The starting design was an 86-residue minibinder that sat against its target, acylphosphatase, with its third, fourth and fifth helices. All structures and binding outcomes described here came from computation, and none was measured.

Target sequence: MPNSTPQSQLIRAHVFVTGRVQGVGFRYSTVDTASQLGLTGWVRNLPDGRVEAVFEGVRDIVEDMVRWCHAGPPAAVVQDVAVEYEEPEGLRGFEVKRLVK

Starting binder sequence: SLVFEILRAVRAGDEEEVRRLLEELKNVESVSESEVEAIVDLAKEAVHSGDAEATQNLVTALKILKNRGAGTSIGELAEEYYELFG

Co-folded model of the target and the binder:
Amino acid sequence: MPNSTPQSQLIRAHVFVTGRVQGVGFRYSTVDTASQLGLTGWVRNLPDGRVEAVFEGVRDIVEDMVRWCHAGPPAAVVQDVAVEYEEPEGLRGFEVKRLVK
Amino acid sequence: SLVFEILRAVRAGDEEEVRRLLEELKNVESVSESEVEAIVDLAKEAVHSGDAEATQNLVTALKILKNRGAGTSIGELAEEYYELFG
Repeated sequence: MPNSTPQSQLIRAHVFVTGRVQGVGFRYSTVDTASQLGLTGWVRNLPDGRVEAVFEGVRDIVEDMVRWCHAGPPAAVVQDVAVEYEEPEGLRGFEVKRLVK
Repeated sequence: SLVFEILRAVRAGDEEEVRRLLEELKNVESVSESEVEAIVDLAKEAVHSGDAEATQNLVTALKILKNRGAGTSIGELAEEYYELFG
């Protein structure tokens, strides 16, 4: 369904989550939650200990996902969620982004 | 199977037994796809319940399987889940 939504109805949130957010299932929970909400995008761990994500979808749903990031999974301790809104790319699916090599 | 012994020890919170069994896992002859999926299922449960210790133990199991199975289908499956949960 996200792939069939006209791009003019999409927004894109680019998110950086700071705190105890790695090793607590944050990426798994992000994929699970974003997929349930019908969002597209990706999530990855950064070497500095943050989690970075991109969410594309309908505004209200993307905003719900950003709100979720302020809590994360139960074992996470989120200190900050930095959000920048960008032009959507029309991403398909939701995945964990790997470091190339 | 060693994997199911690990899962029982994790569910029981038996940290010393988990540590011992994880060390044994490094030398196990073979692990099935269903055993990898059982590890993953418990990891999902641990994340949802906020059990960080169980989560880390299961991530360690996935890491061991990916390292010993590099280039095999089971090792690649373990690596995919390790990236998801690690």

Much of the interface gathered around Y28, a tyrosine on a target helix. From binder helix 3, K44, V47 and H48 lay against it, with H48 also hydrogen-bonding to it and V47 reaching target G25. From binder helix 5, L84 and F85 met the same tyrosine, and L84 shared a backbone hydrogen bond with it. Binder E83 and the terminal G86 bonded through their backbones to target R27, while Q56 in binder helix 4 bonded to the backbone of G23 in a target loop. This design served as the current lead when the replacements began.

The first mutant, T60E in binder helix 4, left predicted affinity about the same and was not kept. Neither threonine nor glutamate made lasting contact with the target. A salt bridge appeared elsewhere, between binder E83 and target R98, but brought no clear net benefit.

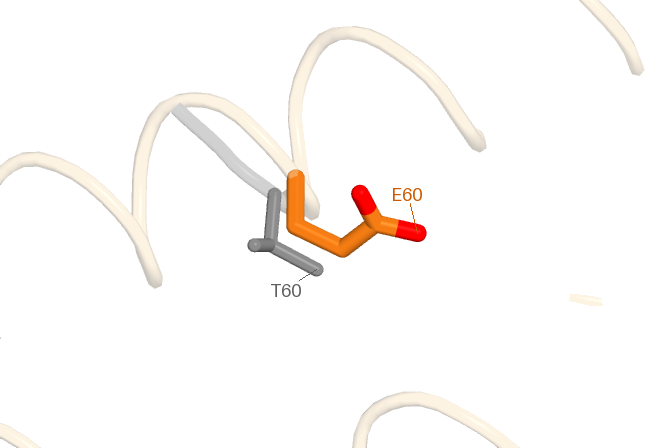
Close-up of T60E, with the old side chain in gray and the new in orange; target residues, blue in these views, are too distant to be drawn here. Only one of the repeated predictions is pictured each time, with dashes for its possible hydrogen bonds; some don't hold up in repeat predictions, and the text doesn't count them.

With K44F, in binder helix 3, the modelled interface deteriorated sharply. The lysine had rested against target Y28, whereas the mutant could not be placed reliably on the target. Phenylalanine can pair well with tyrosine, but a rigid ring may have been unable to follow the path of the flexible lysine chain.

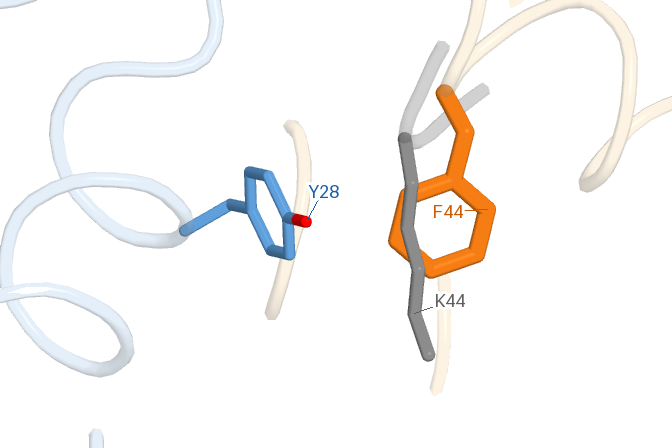
K44F beside target Y28.

G50L, in the loop between binder helices 3 and 4, was predicted to be very harmful. The glycine had only grazed target P74 and A75, and with leucine the binder's position became uncertain. Glycine takes little room and permits unusual backbone angles, either of which might have mattered in this turn.

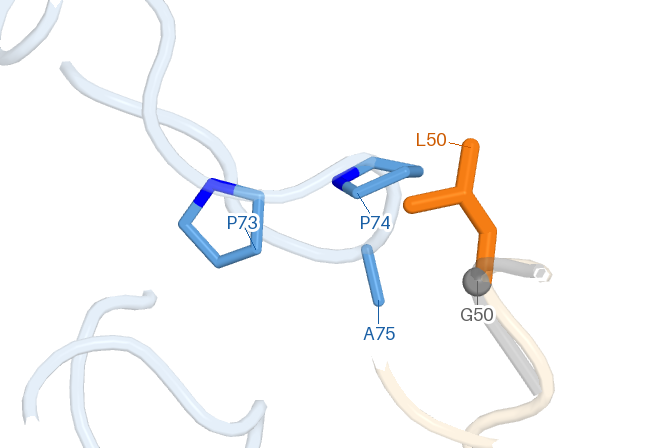
G50L laid onto the earlier design's pose, with target P73, P74 and A75.

G50W, at the same binder position, was far inferior to the current lead by the score. The tryptophan settled against target P73 and P74, and binder A52 met target A75, but binder V47 lost its contact with target G25. The large ring may have gained its loop contacts by shifting helix 3 out of a better position.

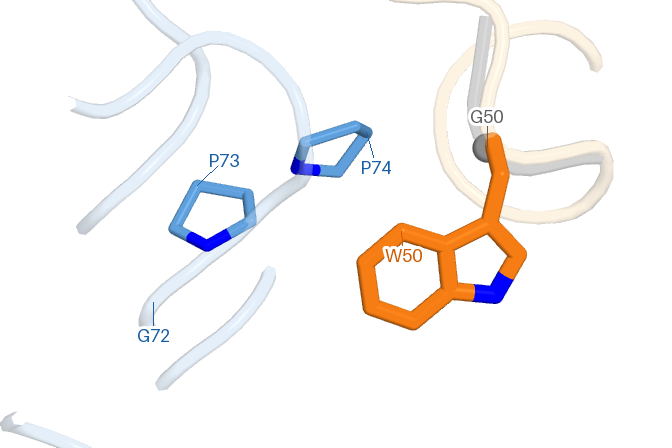
G50W with target G72, P73 and P74, the old binder laid onto the new pose.

Predicted affinity fell steeply with K44W in binder helix 3. The lysine's contact with target Y28 gave way to a complex with no dependable arrangement. Taken with the phenylalanine result, this suggested that the position needed a slender side chain, a positive charge or both.

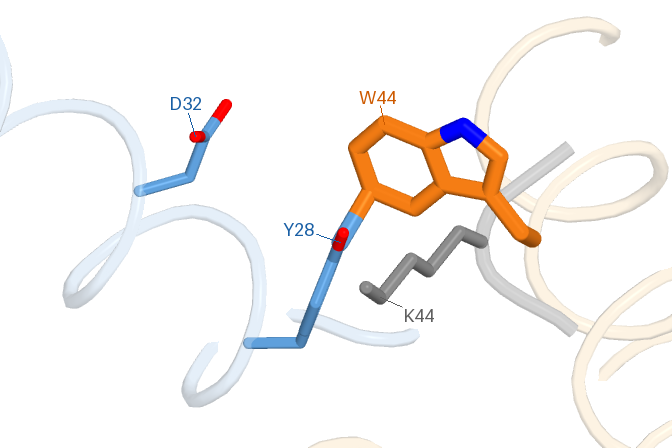
K44W near target Y28 and D32.

The replacement T55F, in binder helix 4, was predicted to be severely harmful. Threonine had just brushed target G23, and the phenylalanine mutant had no trustworthy placement. A light contact does not always mean spare room, and the ring may have been too large to fit beside the target loop.

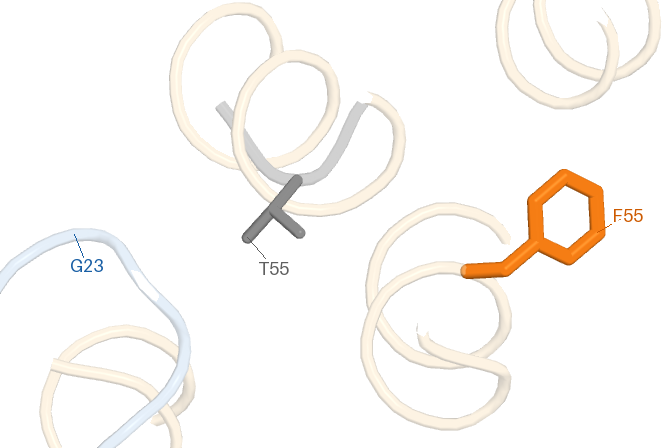
T55F laid onto the earlier design's pose, next to target G23.

With T55V at that position, the modelled interface improved, and the mutant became the current lead. Valine kept the light touch on target G23 and extended it to G25, although binder H48 no longer nestled against target Y28. Valine is close to threonine in size and shape, with a methyl in place of the hydroxyl, so the gain plausibly came from presenting a nonpolar surface without much extra bulk.

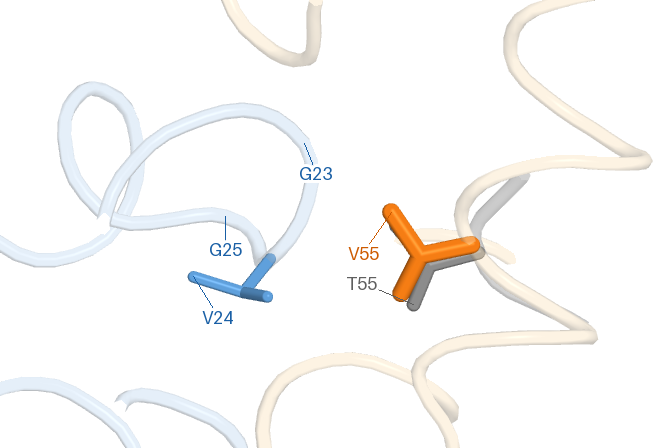
T55V alongside target G23, V24 and G25.

L84M, in binder helix 5, was inferior to the new lead by the score. In that lead, leucine contacted both Y28 and V31 of the target. Methionine preserved the backbone hydrogen bond and packing with Y28 but lost V31, and a new contact between binder V55 and target V24 did not compensate. Leucine's branched end probably spanned this patch of helix better than an unbranched chain.

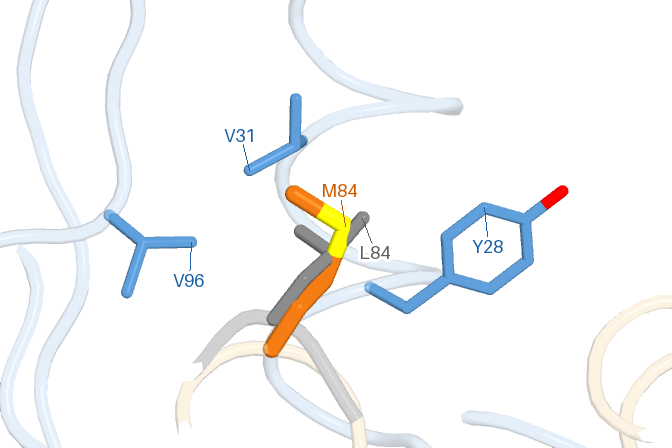
L84M with target Y28, V31 and V96.

At the neighbouring binder position, F85I made predicted affinity fall. Phenylalanine had lain against target Y28, and isoleucine exchanged that contact for a backbone-to-backbone hydrogen bond with target G25. Binder H48 regained its packing with target Y28 and binder V55 met target V24, but the lost contact between aromatic rings was apparently worth more.

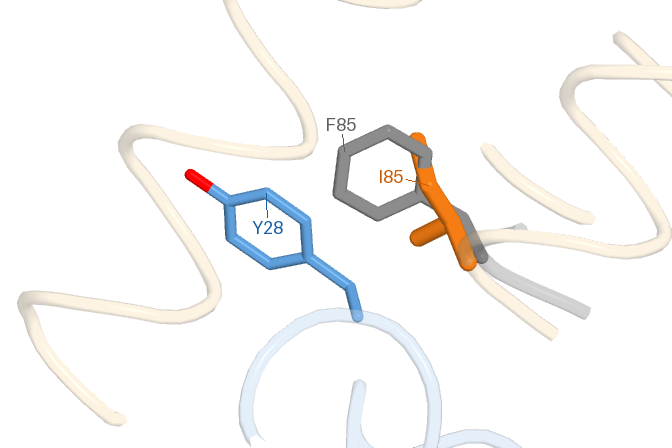
F85I next to target Y28.

E79D, also in binder helix 5, was predicted to be helpful and joined T55V in the current lead. Glutamate had made only glancing contact with target R98, whereas aspartate formed a salt bridge with it. Binder E83 also gained packing and a salt bridge with that arginine. Since the charge was unchanged, the shorter side chain likely held its carboxylate in a more useful place.

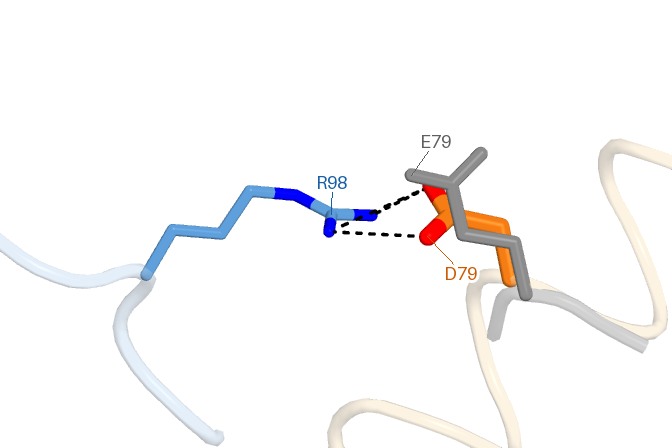
E79D and target R98.

Q56N, in binder helix 4, was predicted to be harmless but offered no advantage, so glutamine stayed. In the current lead, Q56 only skimmed target G23, and asparagine did the same, while binder H48 came back against target Y28. So light a contact seemed indifferent to the length of the amide side chain.

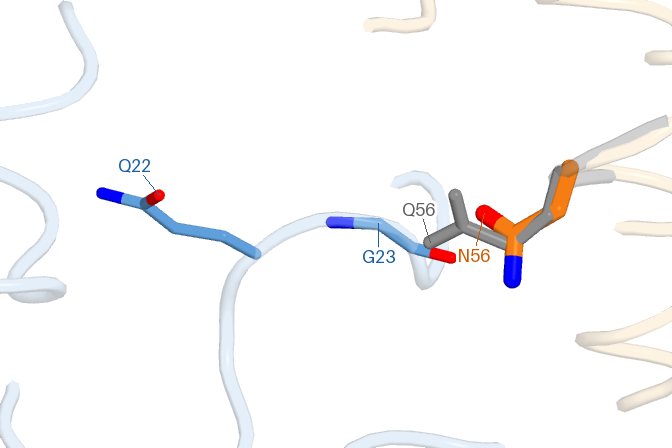
Q56N near target Q22 and G23.

The modelled interface deteriorated with D79H in binder helix 5. Aspartate's salt bridge to target R98 dwindled to a faint contact, and binder E83 lost its own bridge to that arginine. Histidine is mostly uncharged at neutral pH and presumably could not hold the arginine beside the helix.

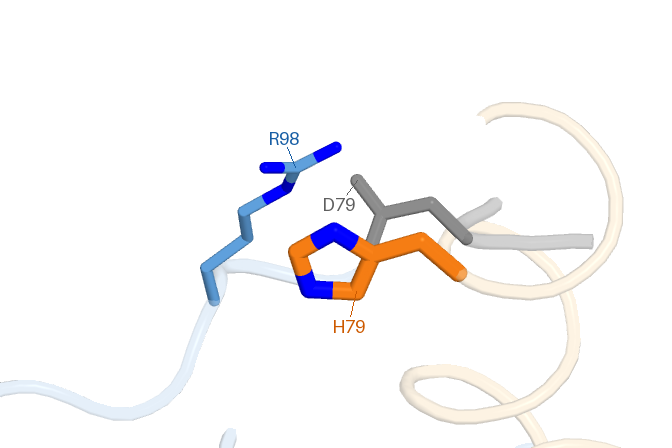
D79H beside target R98.

The mutant D79Y was inferior to the current lead by the score. Tyrosine leaned against target R98 in place of the salt bridge, and binder E83 lost a salt bridge with target R27. Aromatic rings can associate favorably with arginine, but here a well-placed negative charge appeared to serve better.

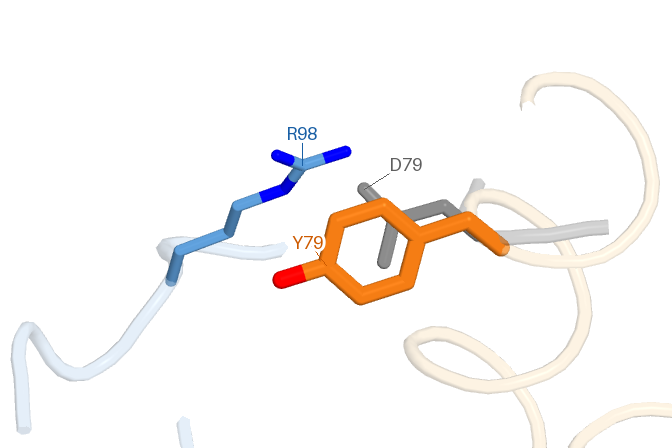
D79Y with target R98.

With G86N, at the binder's C-terminus, predicted affinity rose, and the replacement was carried into the current lead. Glycine's backbone had hydrogen-bonded to target R27, whereas asparagine's backbone bonded to the backbone of target G23. Binder H48 also returned to lie against target Y28. Because the new bond involved only main-chain atoms, the side chain may have helped indirectly, by changing how the terminus sat.

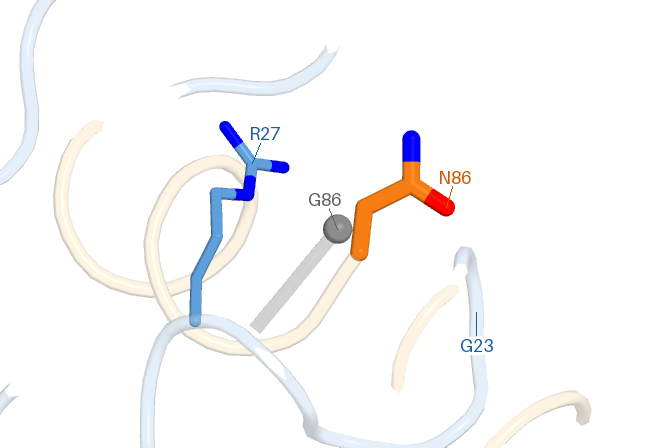
G86N with target G23 and R27.

N86T, at the same terminal position, was predicted to be strongly harmful. Threonine retained the backbone bond to target G23, added a hydrogen bond to target R27 and bonded through its backbone to target N45. These contacts did not explain the loss, a reminder that more hydrogen bonds need not make a better design.

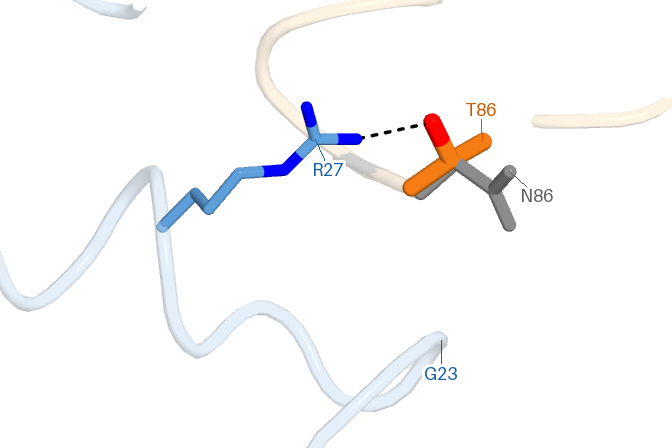
N86T near target G23 and R27.

V47H, in binder helix 3, caused a large fall in predicted affinity. Valine had fitted against target G25 and Y28, and with histidine no convincing binding arrangement emerged. Because target G25 has no side chain, a small nonpolar group could approach closely there, and a larger, polar ring probably suited that surface poorly.

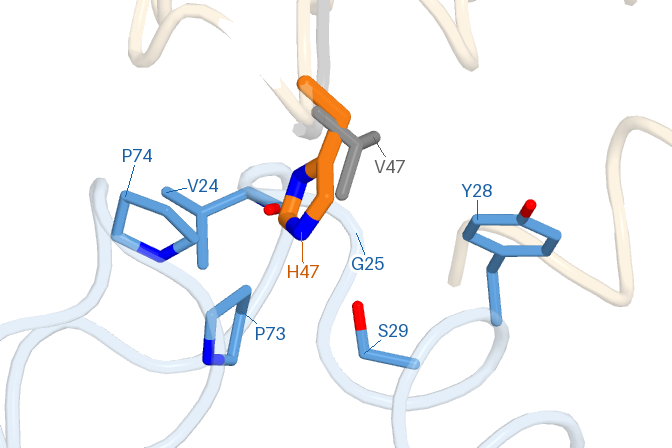
V47H laid onto the earlier design's pose, among target V24, G25, Y28, S29, P73 and P74.

On the replacement V55F in binder helix 4, the modelled interface deteriorated greatly. In the current lead, valine sat against target V24, while the mutant's placement was unresolved. Phenylalanine had now fared badly here in place of both threonine and valine, supporting the idea of a size limit.

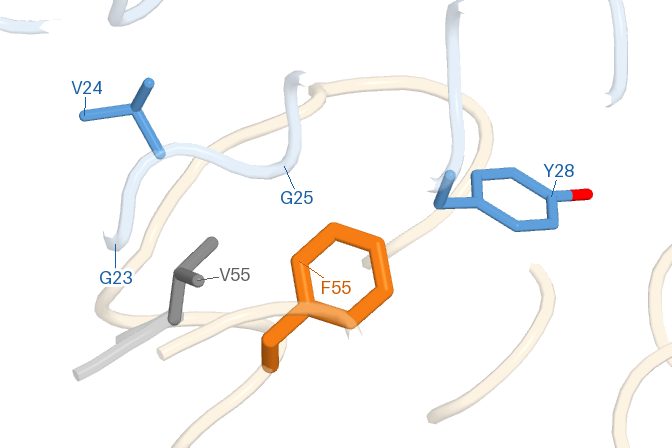
V55F with target G23, V24, G25 and Y28.

V47D, in binder helix 3, was far inferior by the score. Where valine had covered target G25 and Y28, the mutant yielded no reliable geometry to inspect. Aspartate is similar to valine in size, so the likelier cost was burying a charge. Together with histidine, it pointed to a need for nonpolar character at this position.

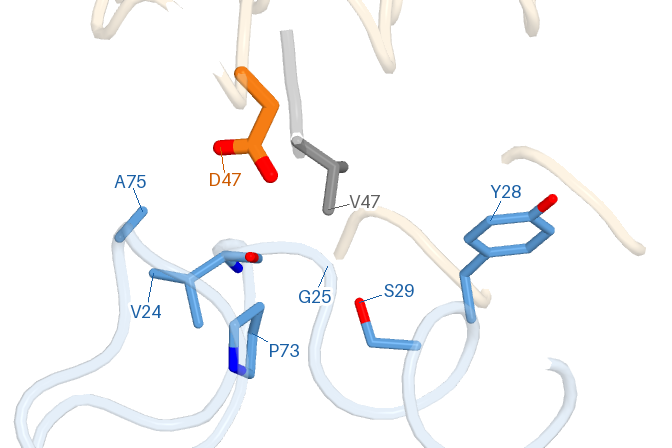
V47D among target V24, G25, Y28, S29, P73 and A75.

The best design overall was T55V+E79D+G86N. It was far superior to the starting design by the score, and its interface was predicted with confidence.

Final binder sequence: SLVFEILRAVRAGDEEEVRRLLEELKNVESVSESEVEAIVDLAKEAVHSGDAEAVQNLVTALKILKNRGAGTSIGELADEYYELFN

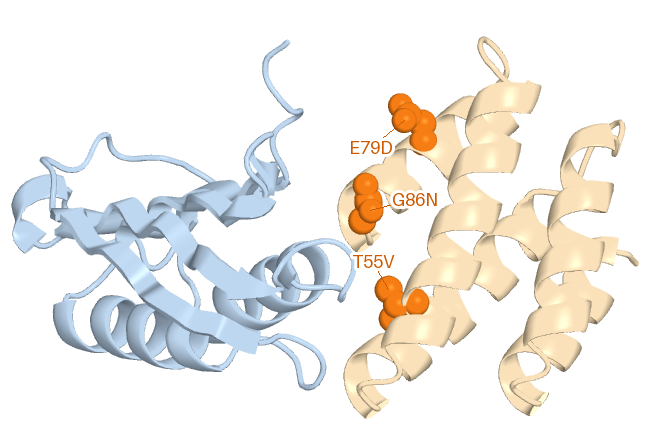
The whole final complex, with the target in pale blue, the binder in pale orange and the side chains that differ from the start as orange spheres.

The predictions favored a binder that surrounded target Y28 with K44, V47, H48, L84 and F85. Among the side chains compared, that meant a flexible lysine at binder position 44, a small nonpolar valine at 47, a branched leucine at 84 and an aromatic ring at 85; H48 was never replaced. Along the target loop from G23 to G25, they favored a compact nonpolar residue at binder position 55, either amide at 56 and asparagine at 86. Opposite target R27 and R98, they favored an acidic patch on the binder, with the short D79 bridging to R98 and E83 engaging both arginines. The choices to avoid in the binder, according to the predictions, were aromatic bulk at 44 or 55, large residues in place of G50, polar or charged groups at 47, uncharged rings at 79 and threonine at 86.